Antibody variants against a bacterial nucleotidyl transferase domain protein

The target is a bacterial protein containing a polymerase nucleotidyl transferase domain. Its site spans strands, helices and loops, and mixes hydrophobic side chains with charged ones.

Target sequence: MPILTEEQVLSFIKTHKDDFHERYGVHRIGLFGSFARKEQTEASDVDIAIEMEPEKKNIHNFLAFKRHLEKELGRKVDLGIEGALKLEARKFIEKEIVYV

Starting antibody Fv: VH: EVQLVQSGAEVKKPGASVKVSCKASGYYFTLFWMHWVRQAPGQGLEWIGGIRPQRGTTKYRRKFQGRVTMTADTSTSTVYMELSSLRSEDTAVYYCTRDIAMLPGAGYVYWGQGTLVTVSS VL: DVQVTQSPSSLSASVGDRVTITCRSSQSVEDSDGGNLLSWYLHKPGKAPQLLIYGADIFDSGVPDRFSGSGSGTDFTLTISSLQPEDFATYYCLQTGDDSDTFGQGTKVEIK

Structure prediction before any mutation:
């Protein structure tokens, strides 16, 4: 059974980065968590942190992007706004995050 | 996979307190709001409050203010809800549930199995 | 606190029927940093509630496409286009606010 890999997720994001910016205002996007550590299982959620352009930054657009990622990746996605995280959480994530 | 596992059923007398636990796994515990929702017999769902474990920030429905305390233990990834001065109308199934996203408040996607609290005179 | 009212409180329907449930909030849910912070849940006795729809019209992973949501501001609708046996349950909307979250009183969908 194929397990989704870090490389597959990163390649997907890289290929669609301009579309994500155009449709959802996403201008910074990174992968963290088990996928970034290459410890993911068949049950692992994909952990993604983003920044959005102010004019497109709203809760519906954010949730629509989360759902879009889930449809394309075939996995649940835990999505967060990087700038909304507390400094300590950002420092923890920065040790493993892979930006595209 | 995300899992929320709650402590077992409790039977209490009026005036006592109850503390229900919810142990979380499968995600970054501190980054998501955790909510508590109850359902009394024959009634609908009722939001009690929520906590974000990162700093222990809480918000509570006004009718529970002063009787409810929510805490988080990040070392065990466990959230607690304590309800004091119990009355018979507090008899309910209590659920913990996690928000769908790392930002507050879009939908409750993962649910604990529920904990029955019975308050009997 | 915001008041959230569902209509109807209960209904009887047959398999295959189209079912519409409405949810009205006493304050607009469209405000603040944009979008409608309203979600819909299915609840059966003895089970935890199940998220169906979030953001008023985004359905969750694994939710059948016979479910749809619409609305904005204060008025929202959940539609089940063709009721199935597993859909007999109580449905709740939830409005998320700055200070508190509020469930509607529920709509029980019963077999006719």
């Amino acid at each position: 059974m194929p397990i989704l890999t870090e490389e597959q997720v990163l390649s997907f994001i890289k290929t669609h980065k301009d579309d994500f910016h155009e449709r959802y205002g996403v201008h910074r996007i990174g992968l963290f968590g088990s996928f970034a550590r290459k410890e993911q299982t068949e049950a692992s959620d994909v952990d993604i942190a983003i920044e959005m352009e102010p004019e497109k930054k709203n809760i519906h657009n954010f949730l629509a992007f989360k759902r879009h990622l889930e449809k394309e990746l075939g996995r649940k996605v835990d999505l967060g706004i990087e700038g909304a995280l507390k400094l300590e959480a950002r420092k923890f994530i920065e040790k493993e995050i892979v930006y595209v | 996979e995300v899992q929320l596992v709650q402590s077992g059923a409790e039977v209490k007398k009026p005036g006592a307190s109850v503390k229900v636990s919810c142990k979380a796994s499968g995600y970054y515990f501190t980054l998501f709001w955790m909510h508590w929702v109850r359902q009394a017999p024959g009634q609908g769902l009722e939001w009690i409050g929520g906590i974000r474990p990162q700093r222990g920030t809480t918000k509570y429905r006004r009718k529970f203010q002063g009787r409810v305390t929510m805490t988080a233990d990040t070392s065990t990834s466990t959230v607690y809800m304590e309800l004091s001065s119990l009355r018979s109308e507090d008899t309910a199934v209590y659920y913990c549930t996690r928000d769908i996203a790392m930002l507050p408040g879009a939908g409750y996607v993962y649910w604990g199995q529920g904990t029955l609290v019975t308050v009997s005179s | 606190d915001v008041q959230v009212t569902q209509s109807p409180s209960s209904l009887s329907a047959s398999v295959g029927d189209r079912v519409t449930i409405t949810c009205r909030s006493s304050q607009s849910v469209e405000d603040s940093d944009g979008g409608n912070l309203l979600s819909w849940y299915l609840h059966k006795p003895g089970k935890a509630p199940q998220l169906l729809i979030y953001g008023a019209d985004i359905f969750d992973s694994g939710v059948p496409d016979r479910f749809s949501g619409s609305g904005s501001g204060t008025d929202f609708t959940l539609t089940i286009s063709s009721l199935q046996p597993e859909d007999f349950a109580t449905y709740y909307c939830l409005q998320t606010g700055d200070d508190s979250d509020t469930f509607g009183q529920g709509t029980k969908v019963e077999i006719k």

Numbering is sequential along each chain shown. Antibody residues are marked heavy or light, and all others belong to the target. The structures and the changes in binding all come from computation, not measurement.

The first mutant has tyrosine in place of light Leu37, a CDR-L1 residue that rests against target Ile59. It ranks better than the start and becomes the working design, on which further substitutions are made and against which they are judged. The tyrosine also meets Ile59, and its broad ring may cover that hydrophobic side chain more fully.

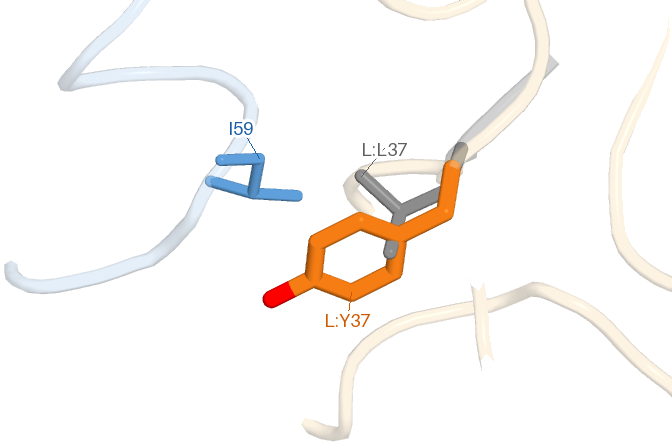
Tyrosine in place of light Leu37 beside target Ile59, with the old side chain gray, the new one orange and the target blue. In every panel, a dashed line is a polar contact in that particular model; the text follows the consensus of the predictions, so the two can differ.

Next come aspartate in place of heavy Arg52 (CDR-H2), which has no steady target contact, and leucine in place of light Phe59 (CDR-L2), whose backbone hydrogen-bonds to target Arg67. The modelled interaction gets much stronger, and both are kept. The backbone bond persists, while the aspartate just reaches target Lys86. Removing a positive charge near that lysine is a plausible cause, though the two substitutions are not separated here.

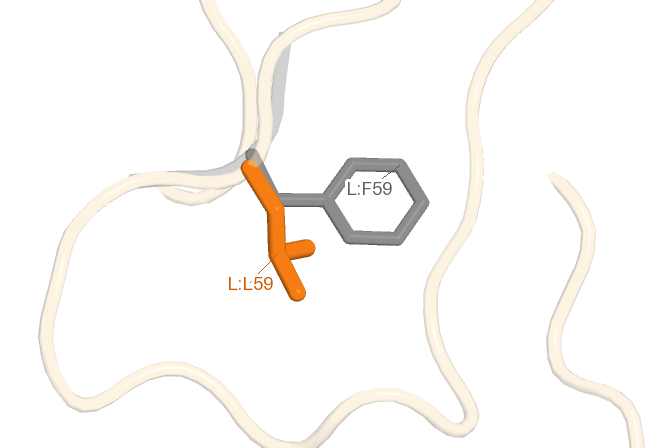
Leucine in place of light Phe59, with no target residue near enough to draw.

In CDR-H3, leucine goes in place of heavy Met102, which lies against target Phe32, Asp78, Leu79 and Gly80 and pairs its backbone with that of Leu79. This is computed to be strongly unfavorable, so methionine stays. Leucine keeps the strand contacts and adds Leu85, but loses target Phe32. The longer, unbranched methionine probably reaches where leucine cannot.

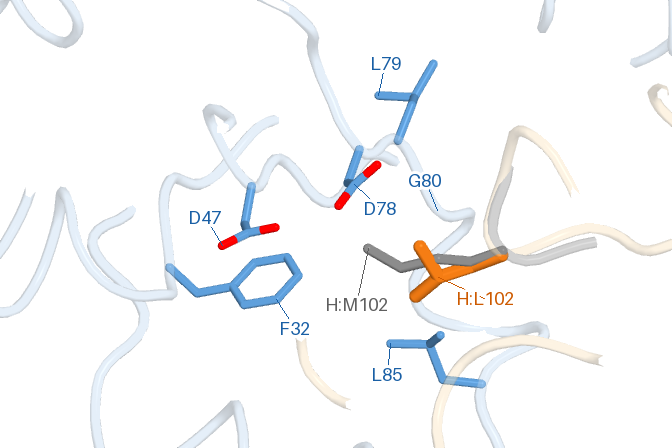
Leucine in place of heavy Met102, among target Phe32, Asp78, Leu79, Gly80 and Leu85.

Heavy Arg55 in CDR-H2 presses against the like-charged target Lys86. With aspartate in its place, the mutant ranks higher and becomes the working design. The aspartate forms a salt bridge with Lys86, and heavy Leu31 and heavy Gln54 gain contact with target Ala89. Turning repulsion into attraction is the likely benefit.

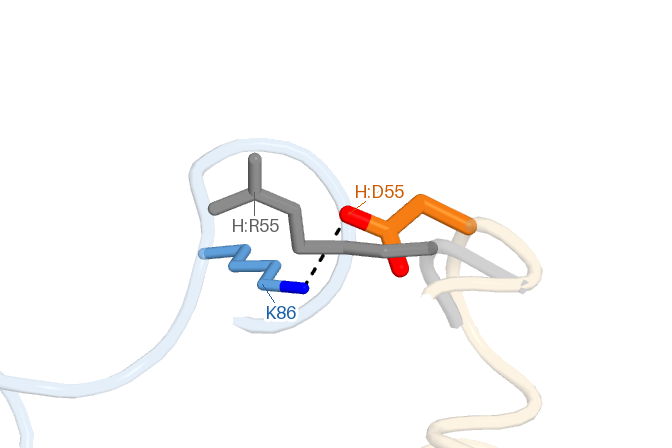
Aspartate in place of heavy Arg55, beside target Lys86.

The next mutant combines glutamate in place of heavy Thr57 (CDR-H2) with serine in place of heavy Ala106 (CDR-H3). The old residues only graze target Lys86 and Leu63, respectively. By the model it is more likely to bind, and both substitutions carry forward. Glutamate makes its own salt bridge with Lys86, while serine remains at the edge of Leu63. The charge pair is the more obvious explanation, but a contribution from serine cannot be excluded.

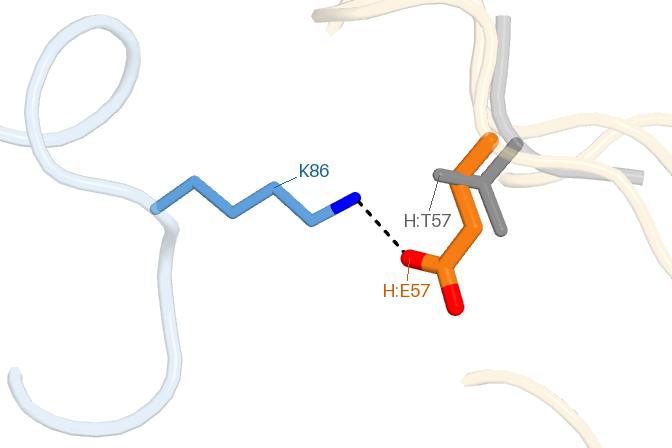
Glutamate in place of heavy Thr57, beside target Lys86.

In CDR-H1, threonine in place of heavy Tyr28 is paired with lysine in place of heavy Phe32. The tyrosine sits against target Phe32, Gly33 and Phe92 and hydrogen-bonds to Arg37 and Glu96, while heavy Phe32 leans on target Asp78. The pair ranks worse and is dropped. Threonine retains only Phe92. Lysine forms a salt bridge with Asp78, but heavy Arg98 loses its own, so the new charge may merely displace an existing partner while most of the tyrosine's contacts disappear.

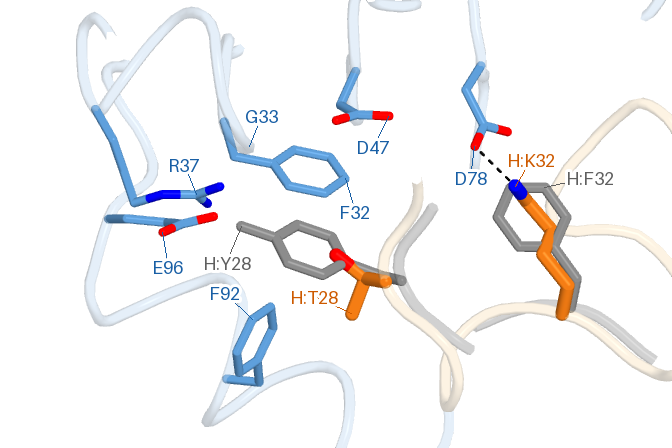
Threonine in place of heavy Tyr28 and lysine in place of heavy Phe32, with target Phe32, Arg37, Asp78, Phe92 and Glu96.

Another mutant has isoleucine in place of heavy Tyr28, with its aromatic and polar partners, and asparagine in place of heavy Arg98, the CDR-H3 residue bridging to target Asp78. It ranks far lower and is set aside. The antibody adopts a different pose, with isoleucine on target Phe62 and asparagine brushing Ile59. The old residues probably help fix the orientation, though their separate shares are unknown.

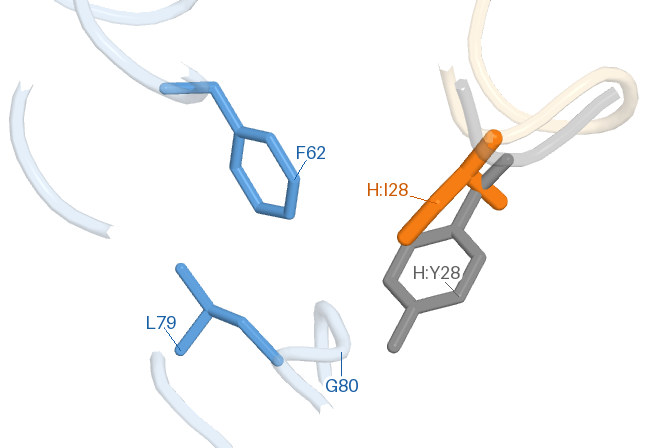
Isoleucine in place of heavy Tyr28, with the old binder laid onto the new pose near target Phe62, Leu79 and Gly80.

Tyrosine in place of heavy Phe32 adds just a hydroxyl to the ring resting on target Asp78. The modelled interaction gets weaker, and phenylalanine is retained. The tyrosine hydrogen-bonds to Asp78, but contacts lapse elsewhere, including the hydrogen bond from heavy Tyr110 to target Asp45. The new bond may not repay the cost of taking a hydroxyl out of water and shifting its neighbors.

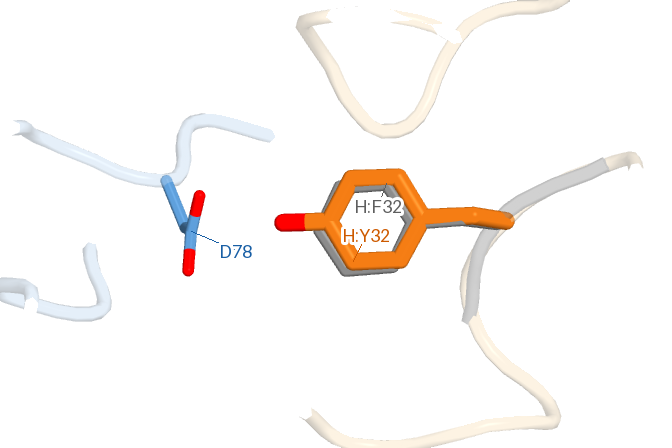
Tyrosine in place of heavy Phe32, beside target Asp78.

That same substitution beside Asp78 is then combined with asparagine in place of heavy Tyr28, the ring against target Phe32 and Phe92. This mutant is much less likely to bind, by the model, and is not kept. Heavy Tyr32 again bonds to Asp78, but asparagine scarcely reaches Phe92. The drop exceeds that for heavy Tyr32 alone, suggesting that a small polar side chain cannot stand in for heavy Tyr28.

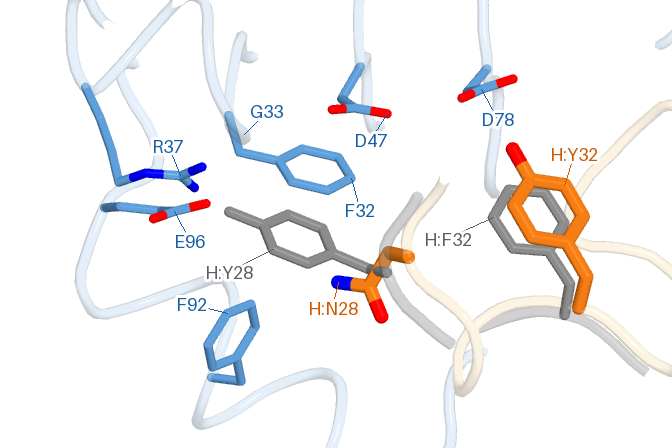
Asparagine in place of heavy Tyr28 and tyrosine in place of heavy Phe32, with target Phe32, Arg37, Asp78, Phe92 and Glu96.

In the framework, glutamate goes in place of light Tyr54, which touches target Leu63. The ranking is essentially unchanged, and the working design keeps tyrosine. Glutamate also lies against Leu63, so this contact appears not to need a ring.

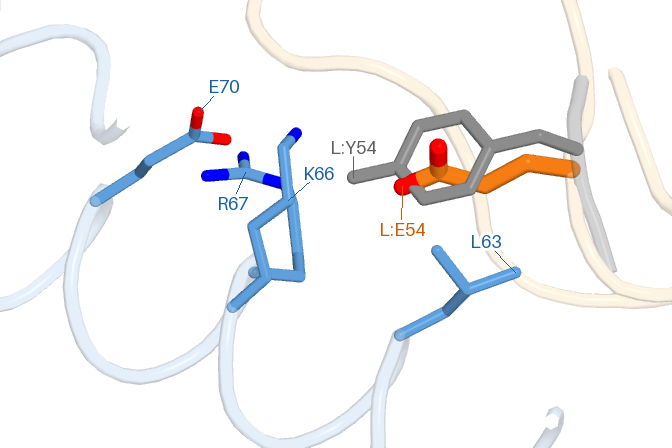
Glutamate in place of light Tyr54, near target Leu63, Lys66, Arg67 and Glu70.

A CDR-L2 mutant has serine in place of light Gly55, which skims target His60 and Leu63, and tyrosine in place of light Asp60, which forms a salt bridge with Lys76 close to the like-charged Glu70. It is computed to be unfavorable, and neither is adopted. Serine settles against His60, but tyrosine hardly meets Lys76. The lost salt bridge may outweigh any relief near Glu70, or serine may fit less easily than glycine.

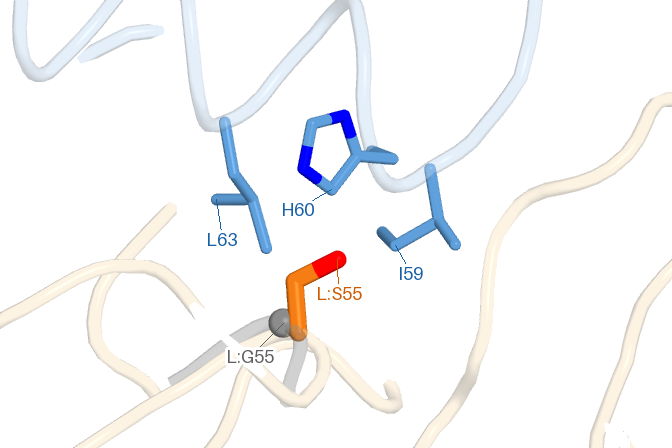
Serine in place of light Gly55, near target Ile59, His60 and Leu63.

Tyrosine in place of light Leu59 alters a residue that bonds to target Arg67 through its backbone. The mutant ranks about level with the working design, which retains leucine. The bond survives, consistent with a contact that depends little on the side chain.

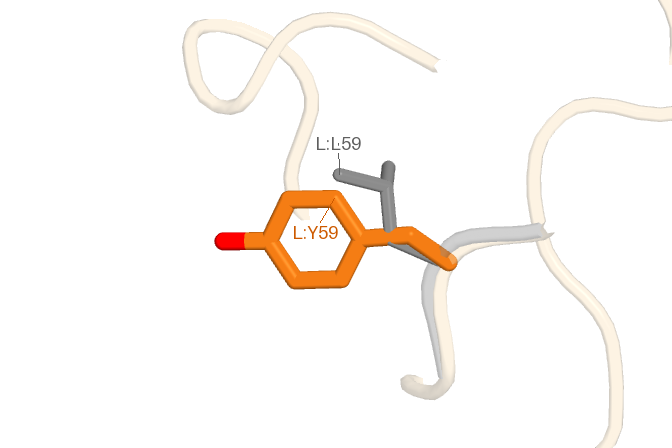
Tyrosine in place of light Leu59, with no target residue near enough to draw.

Glutamine then goes in place of both heavy Asp52, by now in a salt bridge with target Lys86, and light Leu59, backbone-bonded to Arg67. The modelled interaction holds about steady, and neither is carried forward. Heavy Gln52 lies against Lys86 without a charge pair, and the Arg67 bond remains. With heavy Asp55 and heavy Glu57 nearby, this acid may be dispensable, and the earlier gain may have owed most to removing heavy Arg52.

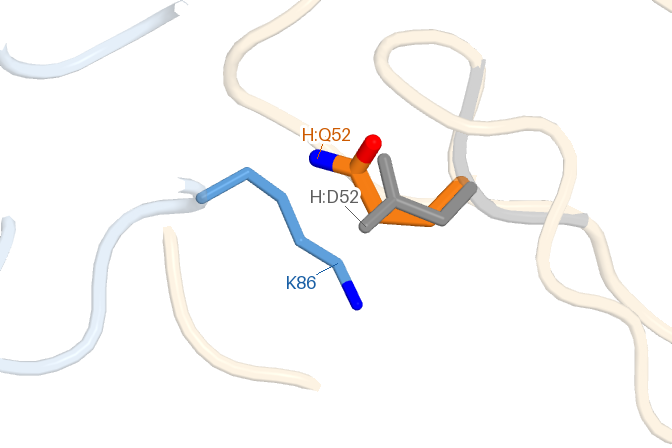
Glutamine in place of heavy Asp52, beside target Lys86.

The next mutant has methionine in place of heavy Tyr28, the hydrogen-bond partner of target Arg37 and Glu96, and arginine in place of heavy Ala101, which touches target Phe62 from CDR-H3. It ranks far worse and is discarded. Methionine keeps target Phe32 and Phe92 but makes no hydrogen bonds. Arginine lies on Ile59 and Phe62 as heavy Leu103 loses them, and heavy Met102 loses its backbone bond to Leu79. Both the missing tyrosine and a crowded CDR-H3 could contribute.

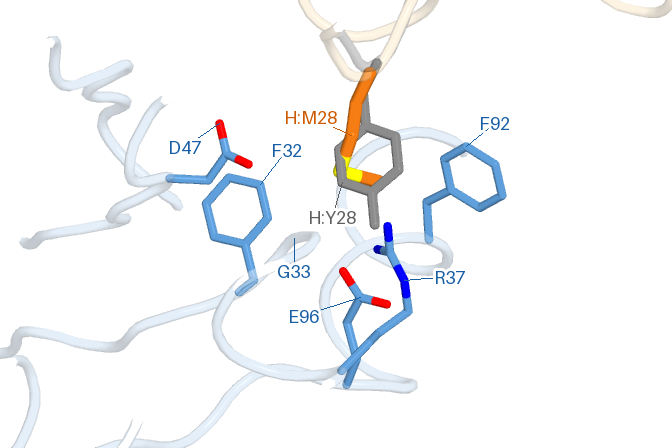
Methionine in place of heavy Tyr28, among target Phe32, Gly33, Arg37, Phe92 and Glu96.

Phenylalanine in place of heavy Ser106, at the edge of target Leu63, accompanies tyrosine in place of heavy Phe32, on Asp78. The combination is computed to be very unfavorable and is dropped. The tyrosine bonds to Asp78, and the new phenylalanine covers Ile59, Phe62 and Leu63, but light-chain hydrogen bonds to target Asn58 and His60 vanish. Since heavy Tyr32 alone costs less, the added bulk probably disturbs the surrounding fit.

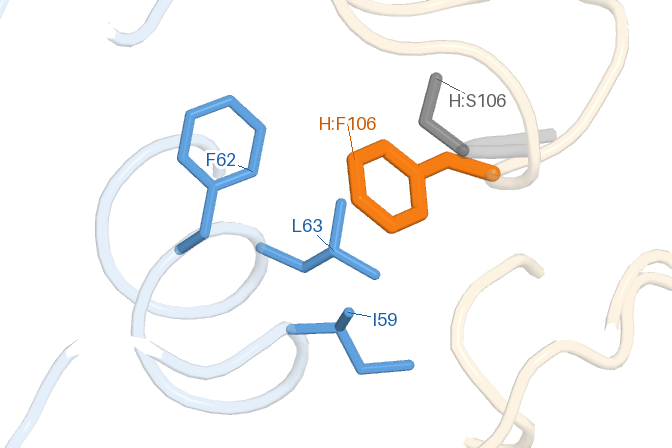
Phenylalanine in place of heavy Ser106, against target Ile59, Phe62 and Leu63.

Leucine in place of heavy Tyr27 (CDR-H1) comes with threonine in place of light Ser61 (CDR-L2). The tyrosine only brushes target Asp78, as the serine does Arg67, Glu70 and Lys76. The mutant ranks lower and is not adopted. Leucine grazes Arg37, while threonine hydrogen-bonds to Arg67 and Glu70 and rests on Lys76. These contacts do not explain the decline.

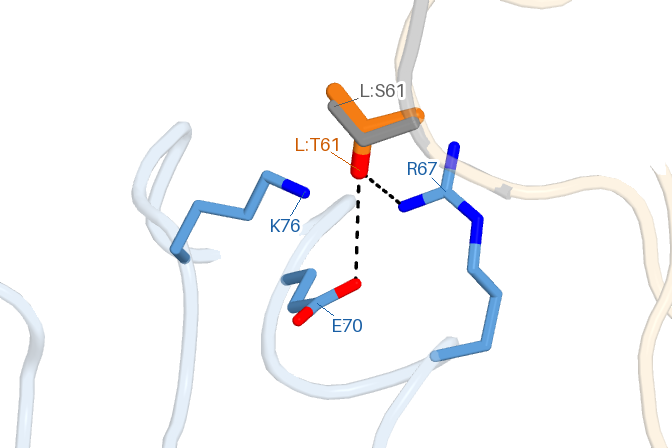
Threonine in place of light Ser61, near target Arg67, Glu70 and Lys76.

The best design overall is the fifth mutant, which carries heavy Asp52, Asp55, Glu57 and Ser106 together with light Tyr37 and Leu59. It ranks far better than the start, and its interface is predicted with confidence.

Final sequence: VH: EVQLVQSGAEVKKPGASVKVSCKASGYYFTLFWMHWVRQAPGQGLEWIGGIDPQDGETKYRRKFQGRVTMTADTSTSTVYMELSSLRSEDTAVYYCTRDIAMLPGSGYVYWGQGTLVTVSS VL: DVQVTQSPSSLSASVGDRVTITCRSSQSVEDSDGGNYLSWYLHKPGKAPQLLIYGADILDSGVPDRFSGSGSGTDFTLTISSLQPEDFATYYCLQTGDDSDTFGQGTKVEIK

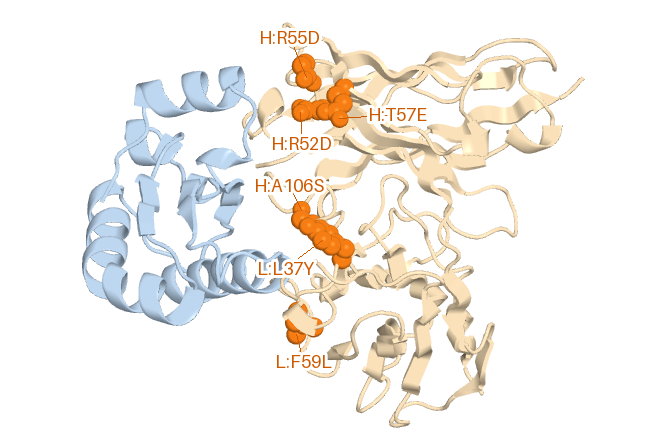
The whole final complex, with the target pale blue, the antibody pale orange and side chains that differ from the start as orange spheres.

The predictions favor an interface built on heavy Tyr28, which combines packing on target Phe32 and Phe92 with hydrogen bonds to Arg37 and Glu96, and on the flexible heavy Met102 along the target strand from Asp78 to Gly80. Beside Asp78 they favor keeping heavy Phe32 and heavy Arg98. Around target Lys86 they prefer acids at heavy 55 and probably heavy 57, with either aspartate or glutamine at heavy 52. Tyrosine suits light 37 against Ile59, and light Asp60 seems worth keeping for Lys76, whereas light 54 and light 59 tolerate the substitutions tried.

The things to avoid, by the model, are positive charge facing Lys86, leucine at heavy 102 and a hydroxyl on the ring at heavy 32. Replacing heavy Tyr28 or putting bulky side chains at heavy 101 or heavy 106, opposite the target's Ile59 to Leu63 helix, also looks costly, although that evidence comes from paired substitutions.